# Mutating a minibinder against PhoU

The target is the bacterial phosphate-specific transport system accessory protein PhoU.

Target sequence: MAPETEIRQAYRLQLAQLGDEVLTMGSMVDKALERSMDALARRDVDLARQVVADDSFINAKRMGIEEGAVILLATQQPMASDLRFITSVEHIATDLERMGDHARSISRLCVKLCAEPPMRTVNEFPRMIASCRERLRLALDAFIERDADKALACARQDVEVDQLQDDVYDLMLATMEKDGSTVVRATYLLWIAHNLERVGDHITNVCERVMYLAKGRRHELDEV

Starting binder sequence: RRKLWIAEFQADDDNERILAFPNEDGNLVIFEFPVDPDADLEDLLDLIDSDGVRVWIFKKGHSSLFNEDLTEEELQKAREEFKEVLKEYLEEQ

Predicted starting complex, target first:
């Protein structure tokens, strides 16, 4: 049997690089989420503005991933499992960019909150961000491993963020009812909780795409 | 009598008036007007259809945000409820 050609080796390297770019983008999003909530907790306006400014790097990474995916589709006639992978990369990059948008939104709200007097601590936020970051890590691990069971387990964990958001809603509504001067601050905190819940939704979308990807991998292996 | 929370935000060149009220479904509706904090409340009735006014509905249990993505029906219902609540507030002044 003839050994694999240089062309096939370059193609396999390009596919692997596409996956690595998704992991790099995921790391950029994780850092943006961490920094957005750290800025909120510390009332650090400069850090919040850095997160807003750095969102352009996340957007550029998504565009680079999409360009790489399009080039592979146009030039390599990928097999069925490779086609599922390339299209999944495009979907996952879109969800990652949306998570970056939410981190930017949280940071903009942090700047607004810092112009207001401090408000009581929202104890739910550290738990919400920790859940989002852990789930993002699990989703991306499942992506590179093509592990449907890990993706399913990650998807099932989204209930915690949803419940914490309900707790924030109850807290903020009660706060506004007792003291109407808190309406601006409470509104911004509700918007932050909403952005974290949307991050959780996008992580679930990634998990669903990974399960789709893993199905195609099993199907291809069974076709021998 | 319906509860209406009125608050204002002013920082740098970013000015807002925020009005919030519970709608008839028990969800929190928030209107954000890009106006000076001391603008007359009656003027807000004239501005409610403006492109700069943002409407947000918090639905407990799903935490849905219907910002600029609200359907025309949802937006119109929120505007009508806002007008009723604000007019009642103004009459009590």
């Amino acid at each position: 049997m003839a050994p694999e050609t240089e062309i096939r080796q370059a193609y396999r390297l390009q596919l692997a690089q596409l996956g690595d770019e998704v992991l790099t983008m995921g790391s950029m999003v994780d850092k943006a989420l961490e920094r957005s909530m750290d800025a909120l907790a510390r009332r650090d306006v400069d850090l919040a503005r850095q997160v807003v400014a750095d969102d352009s790097f996340i957007n550029a990474k998504r565009m680079g991933i999409e360009e790489g995916a399009v080039i592979l589709l146009a030039t390599q006639q990928p097999m069925a499992s490779d086609l599922r992978f390339i299209t999944s990369v495009e979907h996952i990059a879109t969800d990652l960019e949306r998570m970056g948008d939410h981190a930017r939104s949280i940071s903009r709200l942090c700047v607004k909150l810092c112009a207001e007097p401090p408000m009581r601590t929202v104890n739910e936020f550290p738990r919400m961000i920790a859940s989002c970051r852990e789930r993002l890590r699990l989703a991306l691990d499942a992506f590179i491993e093509r592990d449907a069971d890990k993706a399913l387990a990650c998807a099932r964990q989204d209930v915690e963020v949803d419940q914490l958001q309900d707790d924030v809603y109850d807290l903020m509504l009660a706060t506004m009812e007792k003291d109407g001067s808190t309406v601006v601050r409470a509104t911004y905190l509700l918007w932050i909780a909403h952005n974290l819940e949307r991050v959780g939704d996008h992580i679930t979308n990634v998990c669903e795409r990974v399960m789709y990807l893993a199905k195609g991998r099993r199907h291809e292996l069974d076709e021998v | 009598r319906r509860k209406l929370w009125i608050a204002e935000f002013q920082a740098d060149d970013d000015n807002e008036r925020i009005l919030a009220f519970p709608n008839e479904d028990g969800n929190l509706v928030i209107f954000e007007f890009p106006v000076d904090p001391d603008a007359d409340l009656e003027d807000l009735l004239d501005l409610i259809d403006s492109d700069g006014v943002r409407v947000w509905i918090f639905k407990k249990g799903h935490s849905s945000l219907f910002n600029e993505d609200l359907t025309e029906e949802e937006l119109q219902k929120a505007r009508e409820e806002f007008k009723e609540v604000l007019k009642e507030y103004l009459e009590e002044q």

Every complex described here is a computed model, and every binding outcome is a prediction drawn from it rather than a measurement.

## Isoleucine 30 to alanine

The first design shortens the binder's Ile30, which sits on strand 3 against the target's Thr187. This is predicted to impair binding, so the starting design stays. The mutant cannot be placed reliably on PhoU, but alanine is probably too small to fill the space isoleucine occupied.

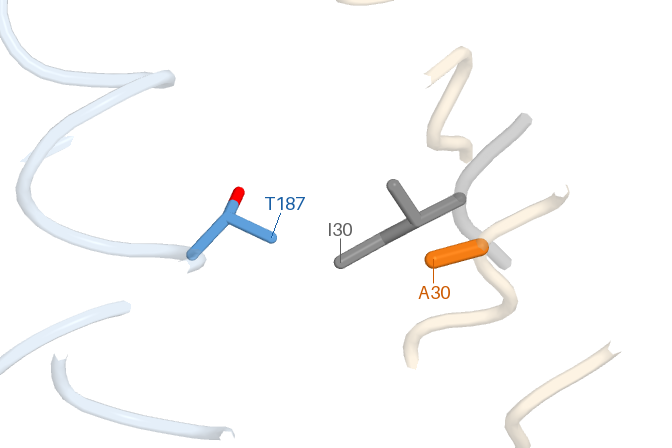
Isoleucine 30 to alanine, with the old side chain in gray, the new one in orange and the target's Thr187 in blue. Only one of the repeated predictions is pictured each time, with dashes for its possible hydrogen bonds; a bond that most other predictions lack is treated as absent in the text.

## Glutamate 16 to methionine, leucine 19 to alanine, proline 22 to arginine, alanine 39 to glutamate

On strand 2, the binder's Glu16 forms a salt bridge with the target's Lys112 and a hydrogen bond to its Tyr188. The other three residues have no stable target partner. Predicted binding is essentially unchanged, and the mutations are dropped.

Methionine loses both polar interactions, while the new Arg22 reaches the target's Leu173 and pairs with Glu177. Gains and losses may cancel.

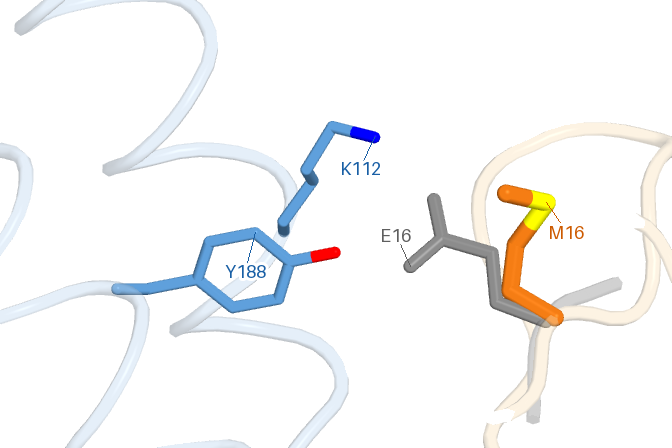
Glutamate 16 to methionine, beside the target's Lys112 and Tyr188.

## Phenylalanine 9 to threonine, aspartate 12 to glutamate, proline 22 to glutamine, arginine 54 to glutamine

The binder's loop residue Phe9 lies against the target's Lys112, Ala115, Glu116 and Val184. Nearby Asp12 grazes the target's Arg49, while binder residues Pro22 and Arg54 make no lasting contact. Together the mutations are predicted to improve binding, giving a new best design so far.

Thr9 touches PhoU only lightly, but its neighbor Gln10 gains a backbone hydrogen bond to the target's Glu116. The binder's Gln22 and Trp5 both reach the target's Leu173. A smaller residue 9 may let the loop settle, though no single mutation can be credited.

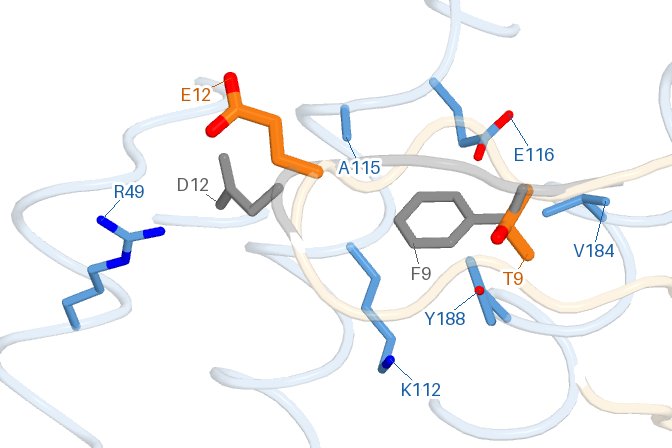
Phenylalanine 9 to threonine and aspartate 12 to glutamate, with the target's Arg49, Lys112, Glu116 and Val184.

## Alanine 11 to valine

In the same binder loop, Ala11 brushes the target's Ala115 and Glu116. Valine is predicted to impair binding and is not kept. It reaches the target's Lys112, but the binder's Gln10 loses its hold on Glu116, suggesting that the branched side chain displaces the loop.

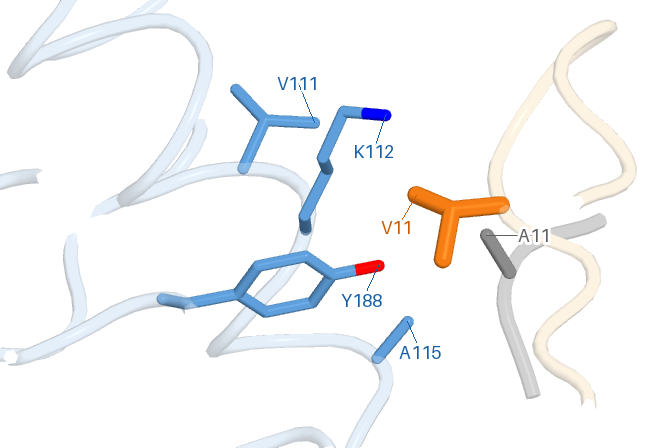
Alanine 11 to valine, near the target's Val111, Lys112, Ala115 and Tyr188.

## Tryptophan 56 to leucine

The binder's Trp56, on strand 4, rests against the target's Trp191. Replacing it with leucine is predicted to improve binding, and the mutation carries forward. Leu56 keeps that contact, and the binder's Gln10 adds one with the target's Pro117. A compact hydrophobic side chain may fit beside the target's indole more easily than a second large ring.

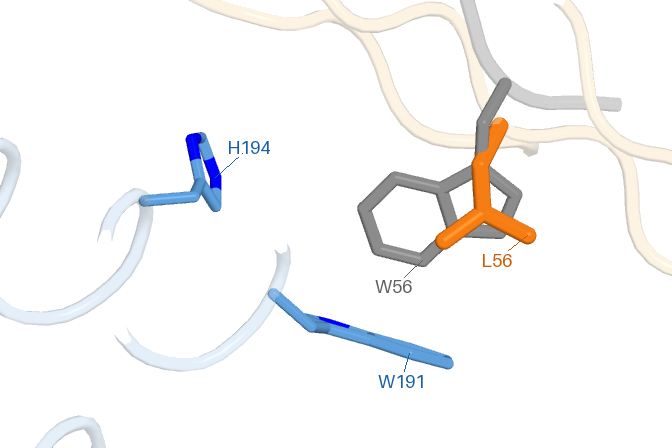
Tryptophan 56 to leucine, with the target's Trp191 and His194.

## Alanine 7 to arginine, glutamate 8 to methionine, glutamine 22 to tyrosine, serine 64 to aspartate

On binder strand 1, Ala7 and Glu8 skim the target patch formed by Val183 and Val184. Gln22 meets the target's Leu173, and loop residue Ser64 meets its His194. The combination is predicted to impair binding severely and is discarded.

No reliable complex emerges to explain why. Arginine might crowd the valines, or aspartate might suit its site less well than neutral serine.

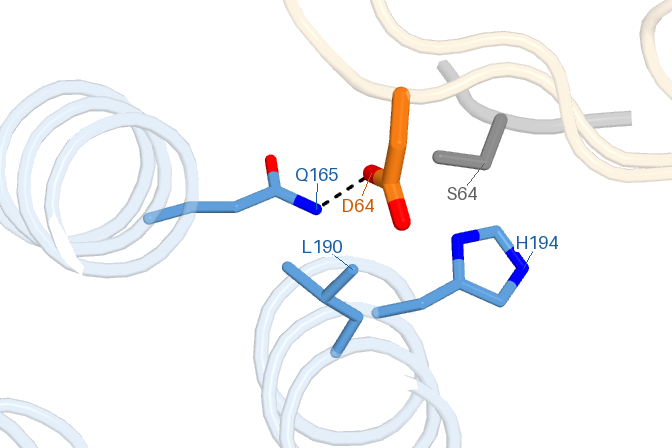
Serine 64 to aspartate, near the target's Gln165, Leu190 and His194.

## Lysine 3 to glutamine, isoleucine 18 to methionine, phenylalanine 58 to methionine, phenylalanine 66 to proline

The binder's Lys3 hardly reaches PhoU, whereas Ile18 on strand 2 contacts the target's Val184 and Thr187. Phe58 on strand 4 meets the target's Tyr169, Leu190 and Trp191, and loop residue Phe66 its Trp191 and His194. A large loss of binding is predicted, so nothing is retained.

Both methionines keep their predecessors' partners, but Pro66 disengages and the binder's Ser64 leaves His194. Proline may distort this loop, although its effect is not isolated.

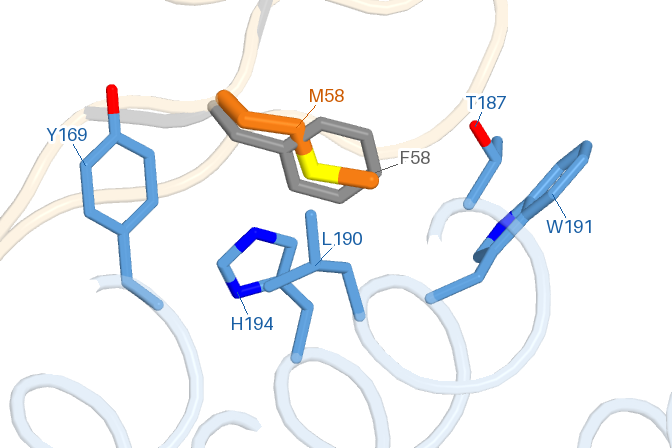
Phenylalanine 58 to methionine, among the target's Tyr169, Leu190 and Trp191.

## Serine 63 to lysine

Ser63, in a binder loop, lies just within reach of the target's Glu197 and Asp201. Lysine leaves predicted binding about the same, and serine stays. Lys63 does form a salt bridge with Asp201, but the cost of desolvating and ordering a flexible side chain may offset it.

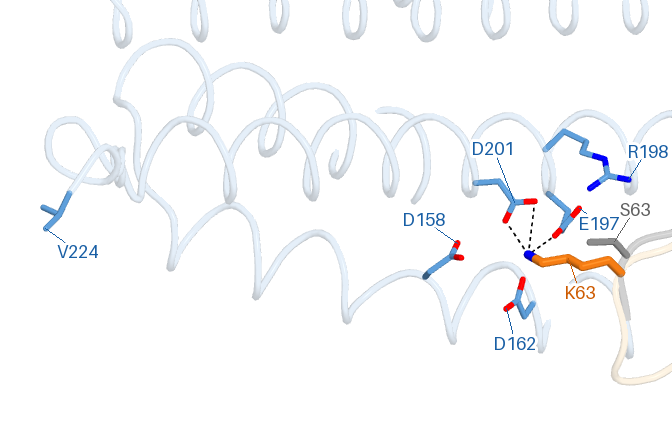
Serine 63 to lysine, near the target's Glu197, Arg198 and Asp201.

## Glutamine 10 to lysine, alanine 20 to valine, leucine 41 to proline, phenylalanine 58 to methionine

The binder's Gln10 contacts the target's Glu116 and Pro117, and Ala20 grazes the target's Met176 and Val183. Leu41 has no stable target contact, while Phe58 sits among the target's Tyr169, Leu190 and Trp191. This design is predicted to impair binding greatly and is set aside.

Lys10 preserves the loop's contacts, Val20 remains peripheral, and Met58 trades the target's Trp191 for Gln165. These modest shifts hardly explain the loss. Proline in binder helix 1 could instead be destabilizing the fold.

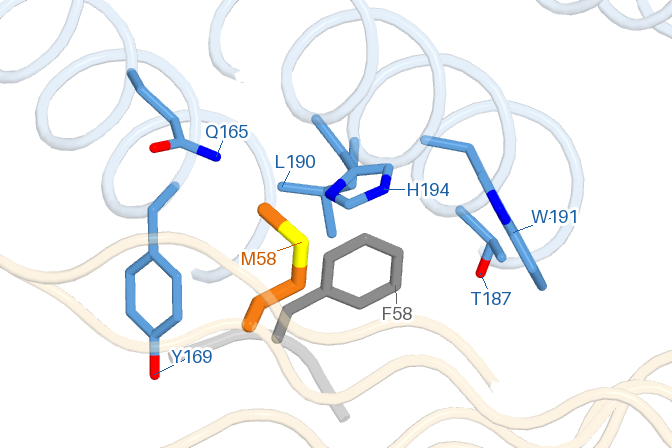
Phenylalanine 58 to methionine, with the target's Gln165, Tyr169, Leu190 and Trp191.

## Leucine 56 to arginine

This mutation puts a charge where the binder's Leu56 meets the target's Trp191. It is predicted to impair binding, so leucine remains. Arg56 still lies against the ring, but partly burying its charge is probably costly. Tryptophan, leucine and arginine all reach Trp191, so contact alone says little about fit.

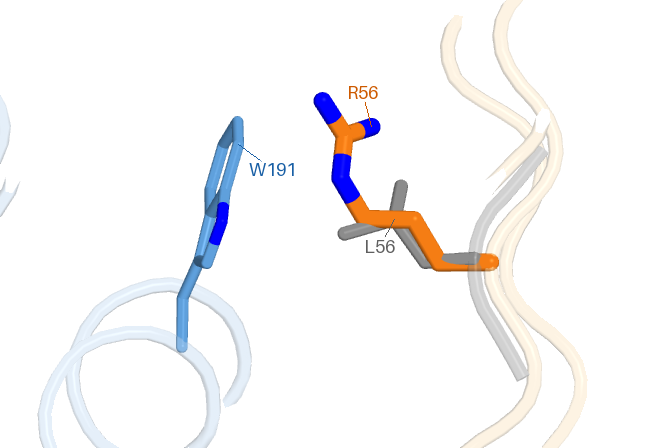
Leucine 56 to arginine, beside the target's Trp191.

## Phenylalanine 66 to aspartate

The binder's Phe66 leans on the target's Trp191 and His194. Aspartate here is predicted to improve binding and joins the best design so far. Asp66 gives up Trp191 but stays against His194 and hydrogen-bonds to it. A polar partner seems to suit this histidine better than an aromatic one, and the earlier proline offered no such bond.

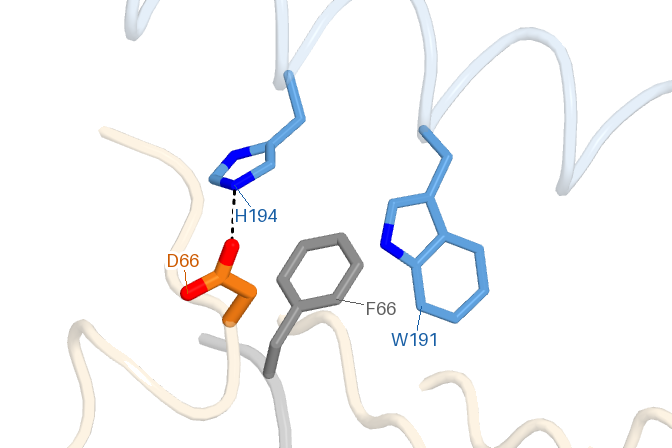
Phenylalanine 66 to aspartate, with the target's Trp191 and His194.

## Alanine 20 to valine

In the best design so far, Ala20 on strand 2 has no persistent contact with PhoU. Valine alone makes little difference to predicted binding and is not adopted. It only skims the target's Met176, Val183 and Thr187, probably burying too little surface to matter.

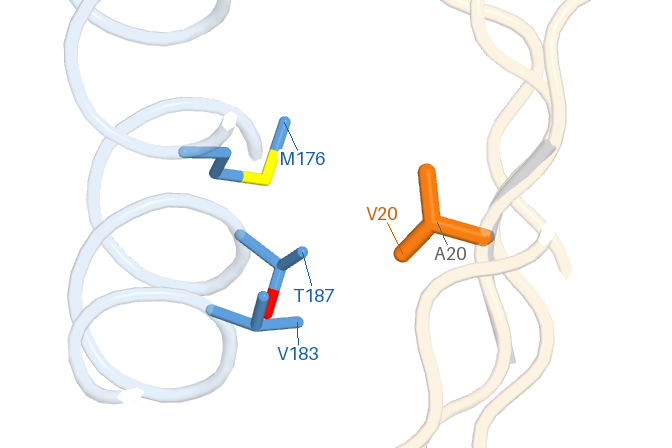
Alanine 20 to valine, near the target's Met176, Val183 and Thr187.

## Tryptophan 5 to threonine, glutamine 10 to isoleucine, isoleucine 30 to tryptophan, phenylalanine 58 to leucine

On binder strand 1, Trp5 covers the target's Leu173, Met176, Glu177 and Val183 and hydrogen-bonds to the Met176 backbone. Gln10 holds the target's Glu116, Ile30 its Thr187 and Trp191, and Phe58 its Gln165, Tyr169 and Leu190. Changing all four is predicted to impair binding sharply, and none carries forward.

The binder's placement becomes uncertain. Losing the broad indole at position 5 and crowding position 30 are plausible causes that this design cannot separate.

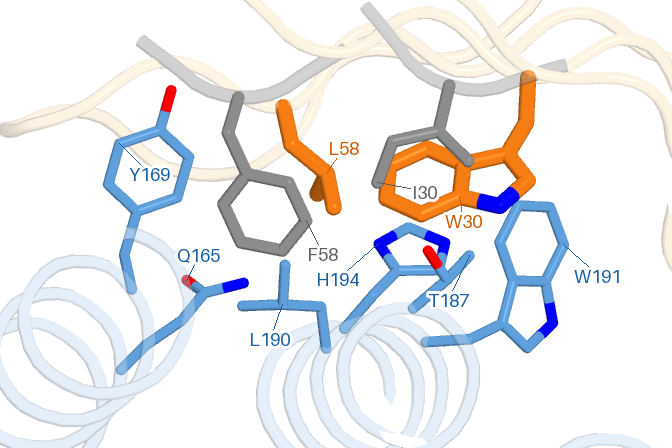
Phenylalanine 58 to leucine and isoleucine 30 to tryptophan, with the target's Tyr169, Thr187, Leu190 and Trp191.

## Aspartate 40 to glutamate, phenylalanine 58 to methionine, leucine 65 to lysine

In the binder's loops, Asp40 has no regular target partner and Leu65 brushes the target's His194 and Arg198. Phe58 still contacts the target's Gln165, Tyr169 and Leu190. The trio is predicted to improve binding and is kept.

Each new residue has much the same contacts as the old, so the cause is unclear. The binder's Leu56 now reaches Leu190, perhaps because flexible methionine leaves it room. Methionine 58 is at least tolerated, which points toward the accompanying mutations in the two earlier designs containing it.

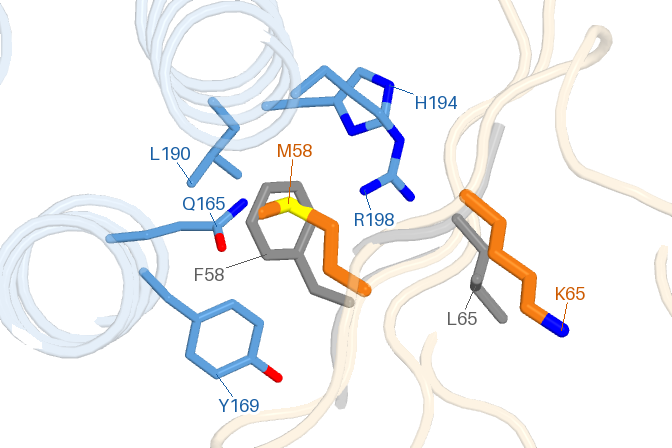
Phenylalanine 58 to methionine and leucine 65 to lysine, with the target's Gln165, Tyr169, Leu190, His194 and Arg198.

## Isoleucine 18 to histidine

The binder's Ile18 now nestles among the target's Val183, Val184, Thr187 and Tyr188. With histidine, predicted binding falls steeply, so isoleucine stays. His18 retains only Tyr188, and the binder's Thr9 also pulls away from this patch. A flat, polar ring probably cannot match a branched aliphatic side chain on such a hydrophobic surface.

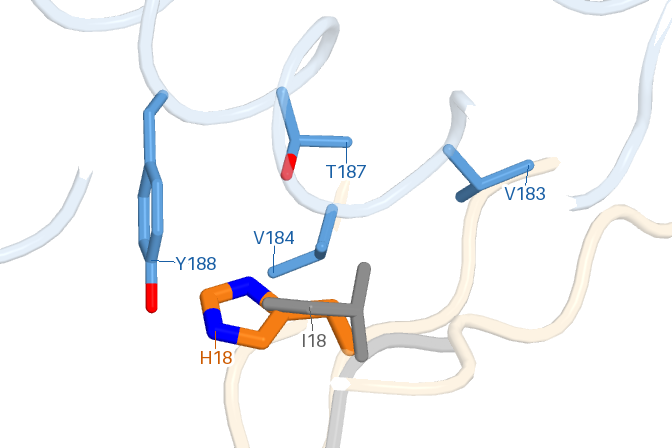
Isoleucine 18 to histidine, among the target's Val183, Val184, Thr187 and Tyr188.

## Glutamine 54 to leucine, methionine 58 to leucine, glycine 61 to asparagine, aspartate 69 to glutamine

On binder strand 4, Gln54 touches the target's Trp191, and Met58 its Gln165, Tyr169 and Leu190. In the following loop, Gly61 makes a backbone hydrogen bond to the target's Asp166, and Asp69 a salt bridge with its Arg198. These mutations are predicted to impair binding heavily and are rejected.

Both leucines stay in contact, but Asn61 loses the hydrogen bond and Gln69 the salt bridge. The binder's Ser64 also releases Arg198. Losing these polar anchors is a likely cause, though none is tested alone.

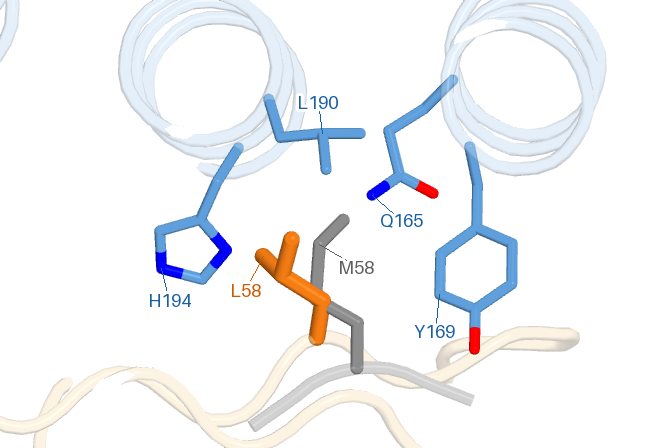
Methionine 58 to leucine, with the target's Gln165, Tyr169, Leu190 and His194.

## What PhoU wants from a binder

The best design overall carries Thr9, Glu12, Gln22, Glu40, Gln54, Leu56, Met58, Lys65 and Asp66, and is predicted to bind far better than the start.

Final binder sequence: RRKLWIAETQAEDDNERILAFQNEDGNLVIFEFPVDPDAELEDLLDLIDSDGVQVLIMKKGHSSKDNEDLTEEELQKAREEFKEVLKEYLEEQ

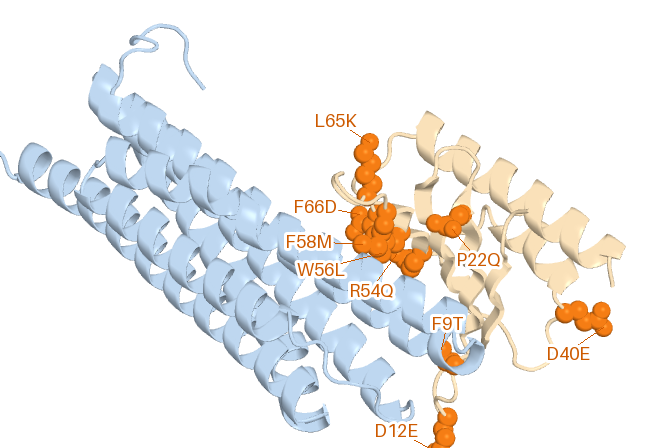
The final complex, with PhoU in pale blue, the binder in pale orange and side chains that differ from the start as orange spheres.

The predictions favor a hydrophobic sheet face laid against PhoU's helices. On the binder, that means a broad Trp5 over the target's Met176, a branched Ile18 against its Val183 and Val184, and Ile30 against its Thr187. Compact, uncharged Leu56 suits the target's Trp191, and methionine or phenylalanine at binder position 58 covers the target's Tyr169 and Leu190.

Around this core, the models favor polar anchors. The binder's Gln10 and Gly61 make backbone hydrogen bonds to the target's Glu116 and Asp166, while Ser64 and Asp66 engage the target's His194. Salt bridges join the binder's Glu16 and Glu32 to the target's Lys112, Lys60 to its Asp170, and Asp69 to its Arg198.

In the binder, the predictions argue against valine at 11, histidine at 18, alanine at 30 and arginine at 56. Less certainly, because the mutations came in groups, they disfavor proline at 41 or 66, removing Trp5 and stripping the loop anchors. An extra peripheral salt bridge or glancing contact brings little predicted gain.